Substitutions in a minibinder against SigE

The target is the ECF RNA polymerase sigma factor SigE from Actinomycetota: MPNRDDAWFAELVRAHGGPVFRYVVRRAARDDAEDLTADVLTIAWRRRDDIPAGAELPWLYRTAGFVIANHRRKGRPTPIGEVPDAVEDEDSGPESIVIADEEVREVLAVLTPRDRRILLLHAWEGLDGEALAVVLGISRGGADAALSRARSRLRAAWSARLSV

The starting design is a 78-residue minibinder: GVEELFERLKRIIARHKNPDFRFFLYNILYSVIVEELEVQIEKTEDEEKRERYKKMKEKLKEEIEEKLKELKEEIEKQ

This is the structural model for those sequences.
Amino acid sequence: MPNRDDAWFAELVRAHGGPVFRYVVRRAARDDAEDLTADVLTIAWRRRDDIPAGAELPWLYRTAGFVIANHRRKGRPTPIGEVPDAVEDEDSGPESIVIADEEVREVLAVLTPRDRRILLLHAWEGLDGEALAVVLGISRGGADAALSRARSRLRAAWSARLSV
Amino acid sequence: GVEELFERLKRIIARHKNPDFRFFLYNILYSVIVEELEVQIEKTEDEEKRERYKKMKEKLKEEIEEKLKELKEEIEKQ
Repeated sequence: MPNRDDAWFAELVRAHGGPVFRYVVRRAARDDAEDLTADVLTIAWRRRDDIPAGAELPWLYRTAGFVIANHRRKGRPTPIGEVPDAVEDEDSGPESIVIADEEVREVLAVLTPRDRRILLLHAWEGLDGEALAVVLGISRGGADAALSRARSRLRAAWSARLSV
Repeated sequence: GVEELFERLKRIIARHKNPDFRFFLYNILYSVIVEELEVQIEKTEDEEKRERYKKMKEKLKEEIEEKLKELKEEIEKQ
């Protein structure tokens, strides 16, 4: 195994720091993005021996997803008595906030959160195949099927909107 | 039909200039149009129409791949 020392880590940051930052800023408040990105890279250093060679960026994206999810839990109050917020507005989600086109946002809003997440990973980060599988934590075949299903549902939602 | 969908999606892309958002739009809209064309190629009985859809699909795939490459390079320079 190659030695994963300071030089290896500096190269990881140089190659992937930008993509990770863009991933984070698309999904979290801009004011938090630098700190969250630093958290992702700190985890990457601590777990450097666990990172699959050749799959560093997908691993970083998956890690970023966990960091952002954890950040949201800590920064969002739970209602007293575990009363669910019946008005968790889909438009208030990080992906909804950064979708600058009303028509696109409305079509994506009719999809399940899982389908929407998969489509955004593909559309923003360009992920498919094995890279998408790593981010989702599932098999390559599972990722291919999930993306195919999400695409089909997106097509159906758009066609229904056009009444064609 | 597929032609109306294609023109609608082109108009959406045309009203945005941010290269990061355009990269997103090309990826999301590419899958919609390609999937719809594949459905129409299977369904249509008119051979002229089927051939036109096949040509549209090939041209679109090529155009989108070129655009994504250009946009990715532009994004990486930011």

All structures and binding outcomes here are computed predictions, and none has been checked by experiment.

What happens when I28Y is made in the binder's second helix? Predicted affinity falls sharply, and the starting design remains the baseline. I28 rests against target A123 and L154, whereas the tyrosine variant cannot be placed reliably on the target. The site probably lacks room for a large ring with a polar tip.

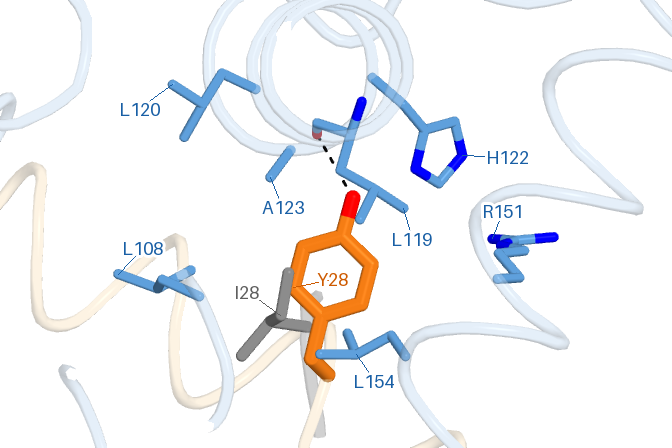
I28Y, with the old side chain gray, the new one orange and target residues, including A123 and L154, blue. Throughout, dashed lines are the polar contacts of just the one model drawn; only those that persist from model to model count as bonds in the text.

How do F23K and F24L fare together in the same helix? The pair gives a poorer predicted binder. Position 23 goes from grazing the target to hydrogen bonding with its W124 backbone. At position 24, leucine keeps target L120 and W124 but loses I99, V104 and A123. That smaller hydrophobic footprint may be the cost, though this round cannot separate the substitutions.

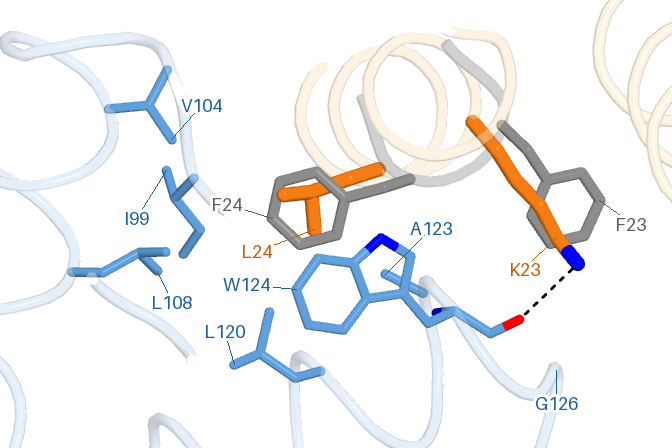
F23K and F24L near target I99, V104, L120, A123 and W124.

What does F23Y do on its own? It is expected to enhance affinity and joins the baseline. Both rings only skim target A123, W124 and G126, so the local contacts do not explain the gain. Elsewhere, binder R8 no longer sits near the similarly charged target R161.

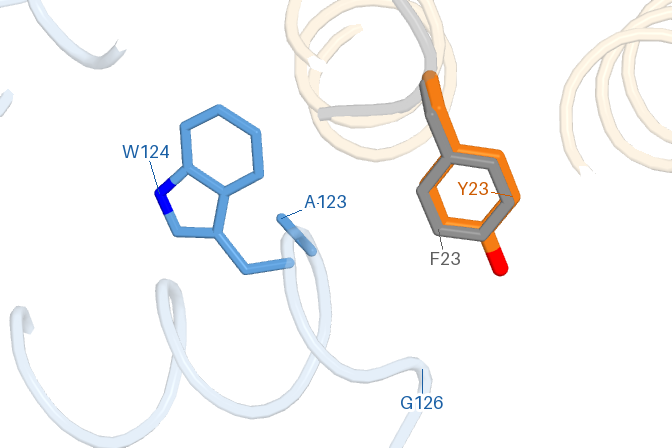
F23Y beside target A123, W124 and G126.

What follows from D20N, early in the second helix? The modelled interaction gets much weaker. Aspartate forms a salt bridge with target R26, while asparagine loses it and lies against target W124. Since the two side chains are similar in size, the negative charge is probably what matters.

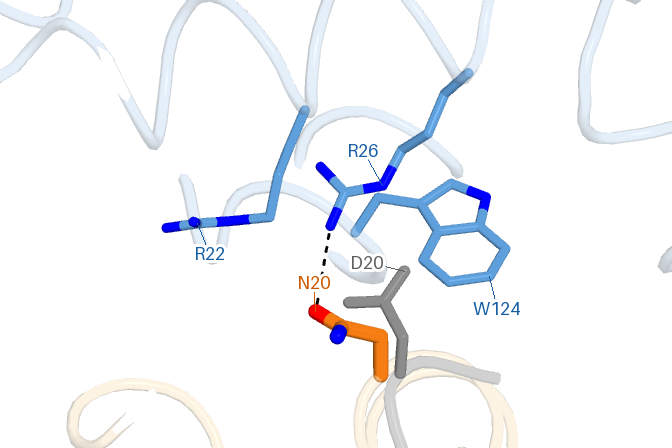
D20N with target R22, R26 and W124.

How does the neighbouring substitution F21L turn out? It is expected to reduce affinity greatly. Phenylalanine lies against target V98, I99, D101 and W124, but leucine merely brushes A100. Hydrophobic character alone seems insufficient where a broad ring spans this patch.

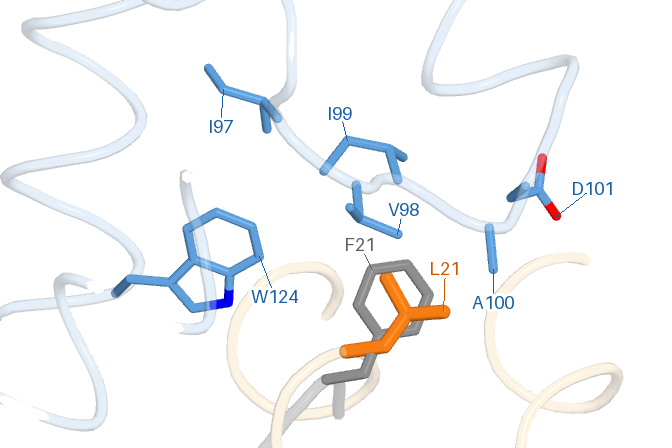
F21L among target V98, I99, A100, D101 and W124.

What comes of Y23M, which trades a ring for a flexible chain? Predicted affinity falls. Methionine settles against target W124, which tyrosine only skims, but binder F24 loses target I99 and binder V39 loses target R155. Those losses may outweigh the closer local fit.

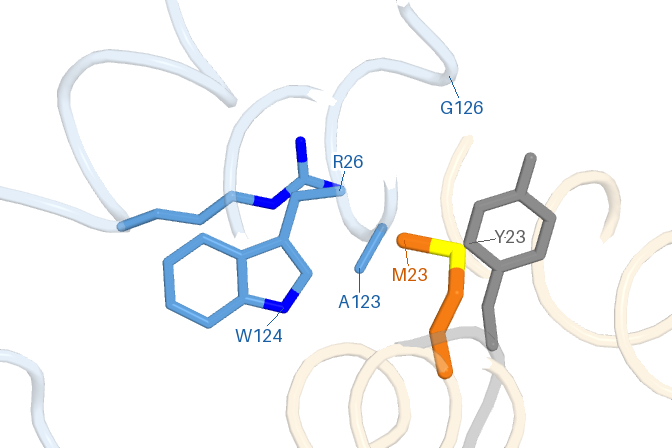
Y23M near target R26, A123, W124 and G126.

What is the effect of F21G? The result is a far poorer predicted binder. The ring's packing disappears, leaving a faint touch on target V98, and binder H16 loses its hydrogen bond to target D101. Glycine may also loosen the helix, but the missing ring is the explanation it shares with leucine.

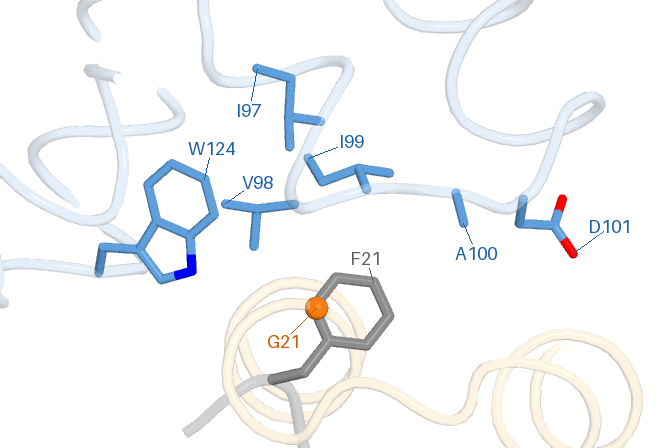
F21G with target V98, I99, D101 and W124.

How does the design respond to D20W? Predicted affinity falls steeply. The salt bridge to target R26 is gone, and the binder adopts a different pose, with tryptophan against target F9, A38, L41, T42 and W45 and hydrogen bonded to T42. Together with D20N, this suggests that the aspartate helps anchor the binder.

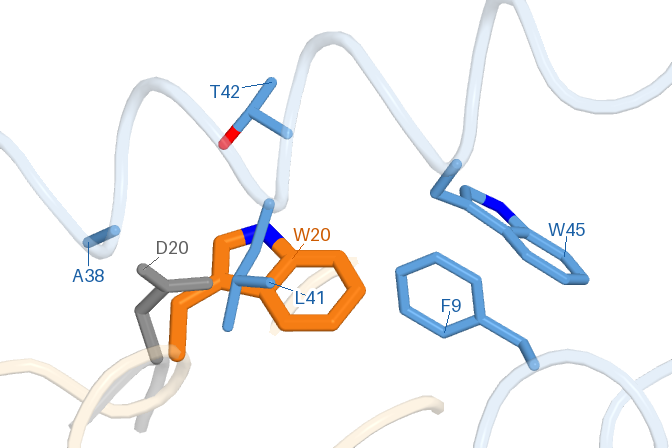
D20W with target F9, A38, L41, T42 and W45, the old binder overlaid on the new pose.

What about Y23W, with its larger ring system? The modelled interaction gets weaker, so tyrosine stays. Tryptophan makes a hydrogen bond to the backbone of target A123, where tyrosine has only glancing contact. The contacts offer no clear reason for the decline.

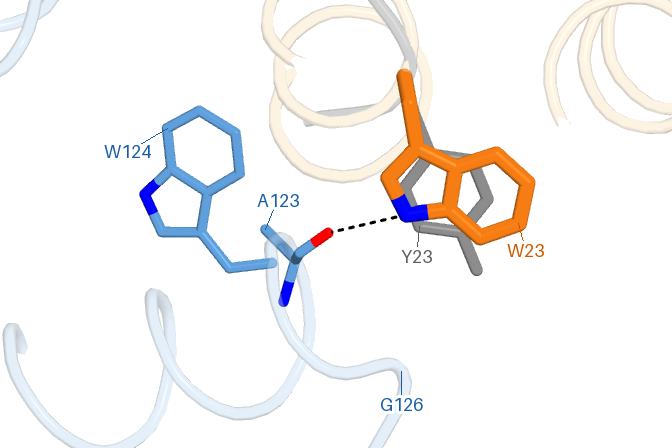
Y23W beside target A123, W124 and G126.

Further along the second helix, what does S31D bring? It is expected to reduce affinity. Serine touches target R151 and hydrogen bonds to it, and aspartate replaces that bond with a salt bridge. The charge pairing may not repay the cost of stripping water from a carboxylate.

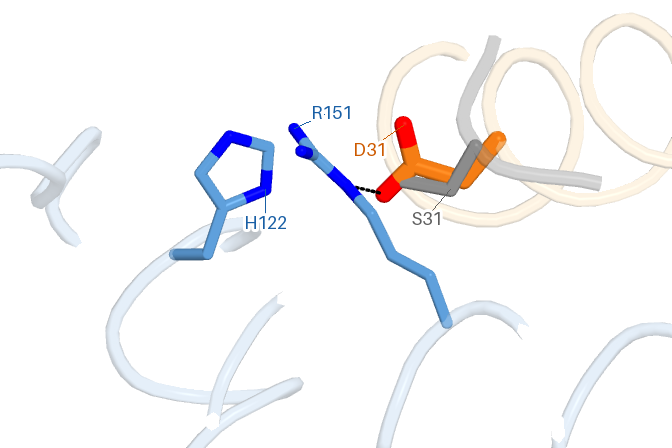
S31D with target H122 and R151.

And what does S31I bring at the same position? Predicted affinity rises, and I31 joins Y23 in the baseline. Isoleucine gives up the hydrogen bond but packs against both R151 and L154 of the target, while binder D20 gains hydrogen bonds to target W124. Although some nearby packing is lost, a nonpolar side chain seems to suit the surface formed by the leucine and the arginine's hydrocarbon stem.

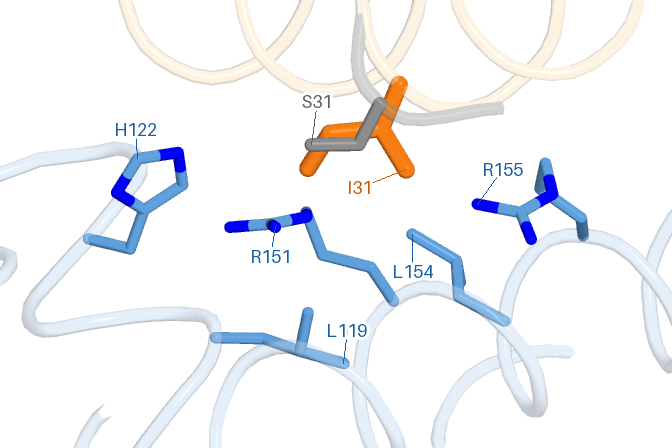
S31I among target H122, R151, L154 and R155.

What do F6E and R8N do together in the first helix? They make a better predicted binder, and both are carried forward. Position 6 has no lasting contact with the target before or after. Position 8 exchanges a salt bridge with target E103 for hydrogen bonds to E103 and W158 and contact with L162, while binder R11 takes over pairing with E103. This network plausibly helps, but neither substitution is tested alone.

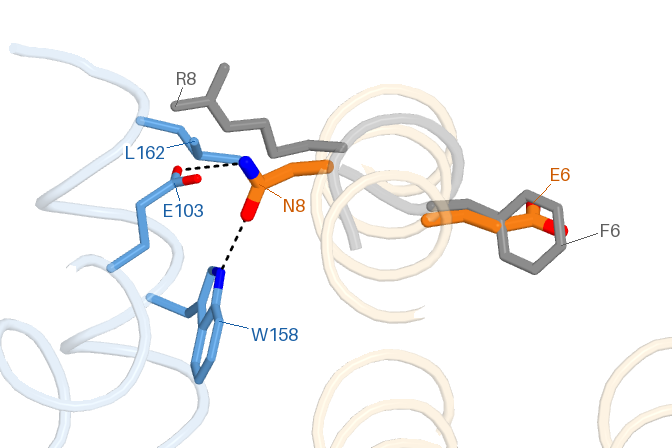
F6E and R8N, with target E103, W158 and L162.

How does L9Y compare with this baseline? The modelled interaction gets weaker. Leucine and tyrosine both reach from the first helix to target W158, and binder I12 even gains contact with that residue. The contacts leave the result unexplained, though a bulkier, more polar side chain may fit less comfortably.

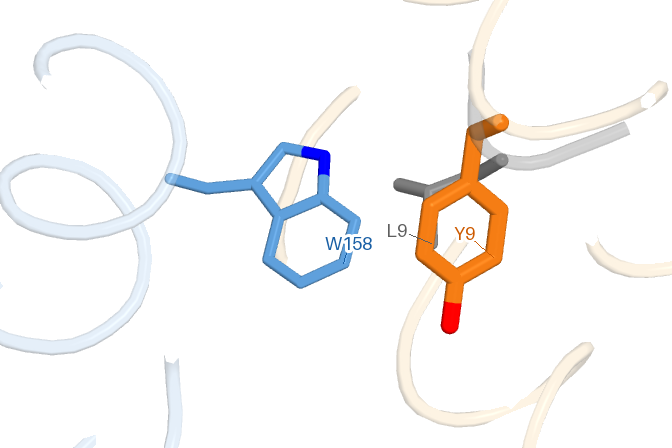
L9Y next to target W158.

What happens when I12Y in the first helix is paired with V32W in the second? Predicted affinity falls a long way. Position 12 leaves target E103 to hydrogen bond with D101 and touch W158. Position 32 keeps target W158 but trades L154 for R155, S159 and L162. Meanwhile, binder L5 loses target W158 and L162, and binder N8 loses its bond to E103. The added bulk may crowd out existing contacts, though either substitution could be responsible.

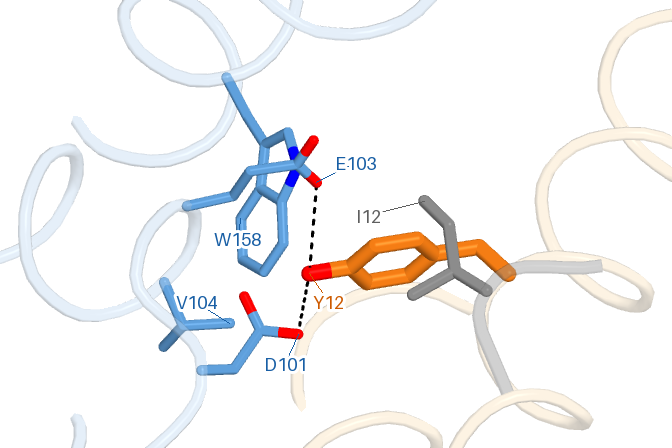
I12Y with target D101, E103, V104 and W158, the old binder overlaid on the new pose.

What does L5M do near the start of the first helix? Predicted affinity is about the same, and the baseline keeps leucine. Methionine retains the contacts with target W158 and L162 and adds S159, without evident benefit.

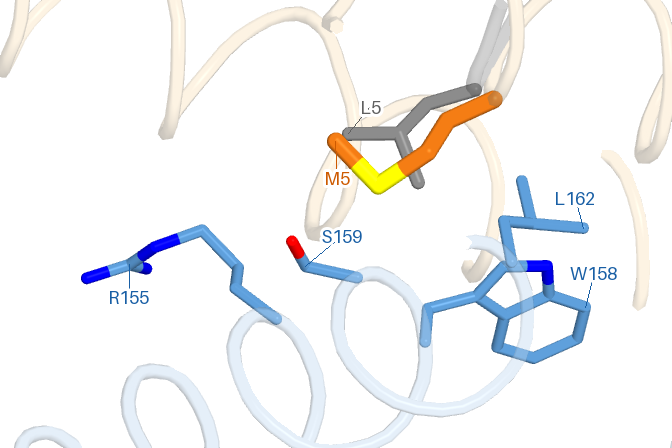
L5M near target R155, W158, S159 and L162.

What if L5R puts a charge there? The modelled interaction is essentially unchanged, and leucine again stays. Arginine also covers target W158 and L162 and adds S159, suggesting that its long stem can stand in for a hydrophobic side chain.

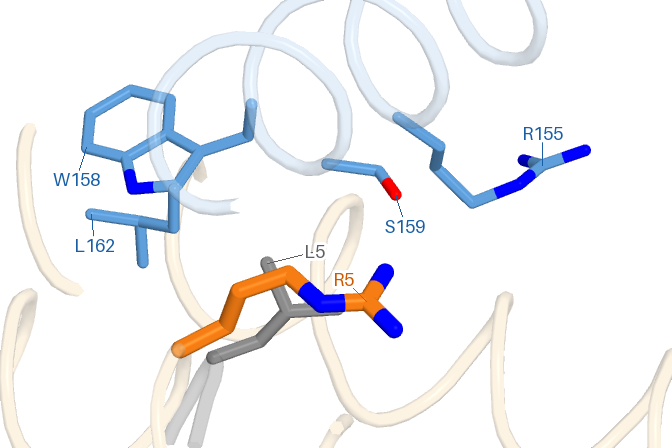
L5R near target R155, W158, S159 and L162.

The best design overall carries F6E, R8N, F23Y and S31I and is a far better predicted binder than the start: GVEELEENLKRIIARHKNPDFRYFLYNILYIVIVEELEVQIEKTEDEEKRERYKKMKEKLKEEIEEKLKELKEEIEKQ

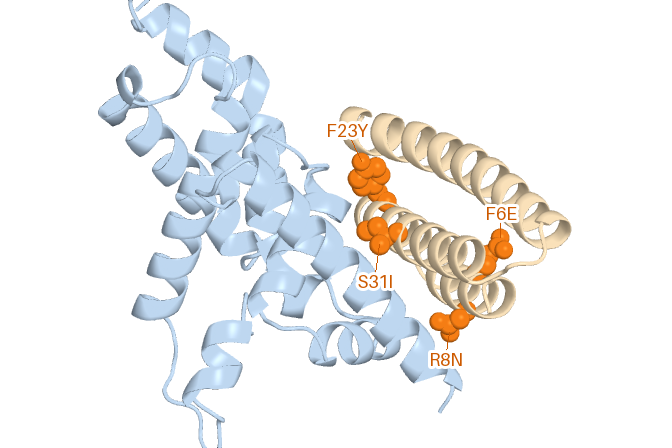
The whole final complex, with the target pale blue, the binder pale orange and side chains that differ from the start as orange spheres.

The predictions favor a binder whose second helix covers the target's hydrophobic surface from W124 to L154 and W158. On that helix they favor aspartate at 20 to pair with target R26, phenylalanine at 21 and probably 24, tyrosine at 23, and branched nonpolar side chains at 28, 31 and probably 32. In the first helix, leucine is preferred to tyrosine at 9, E6 and N8 are favored as a pair, and position 5 accepts leucine, methionine or arginine. Binder R11, R15 and H16 add polar contacts with the target's acidic D101 and E103 patch, though no round tests them directly.

The changes to avoid are losing the charge at 20 or the ring at 21, placing aspartate at 31, and adding large aromatics at 28 or at 12 and 32 together. A new hydrogen bond or salt bridge does not by itself ensure higher predicted affinity for this target.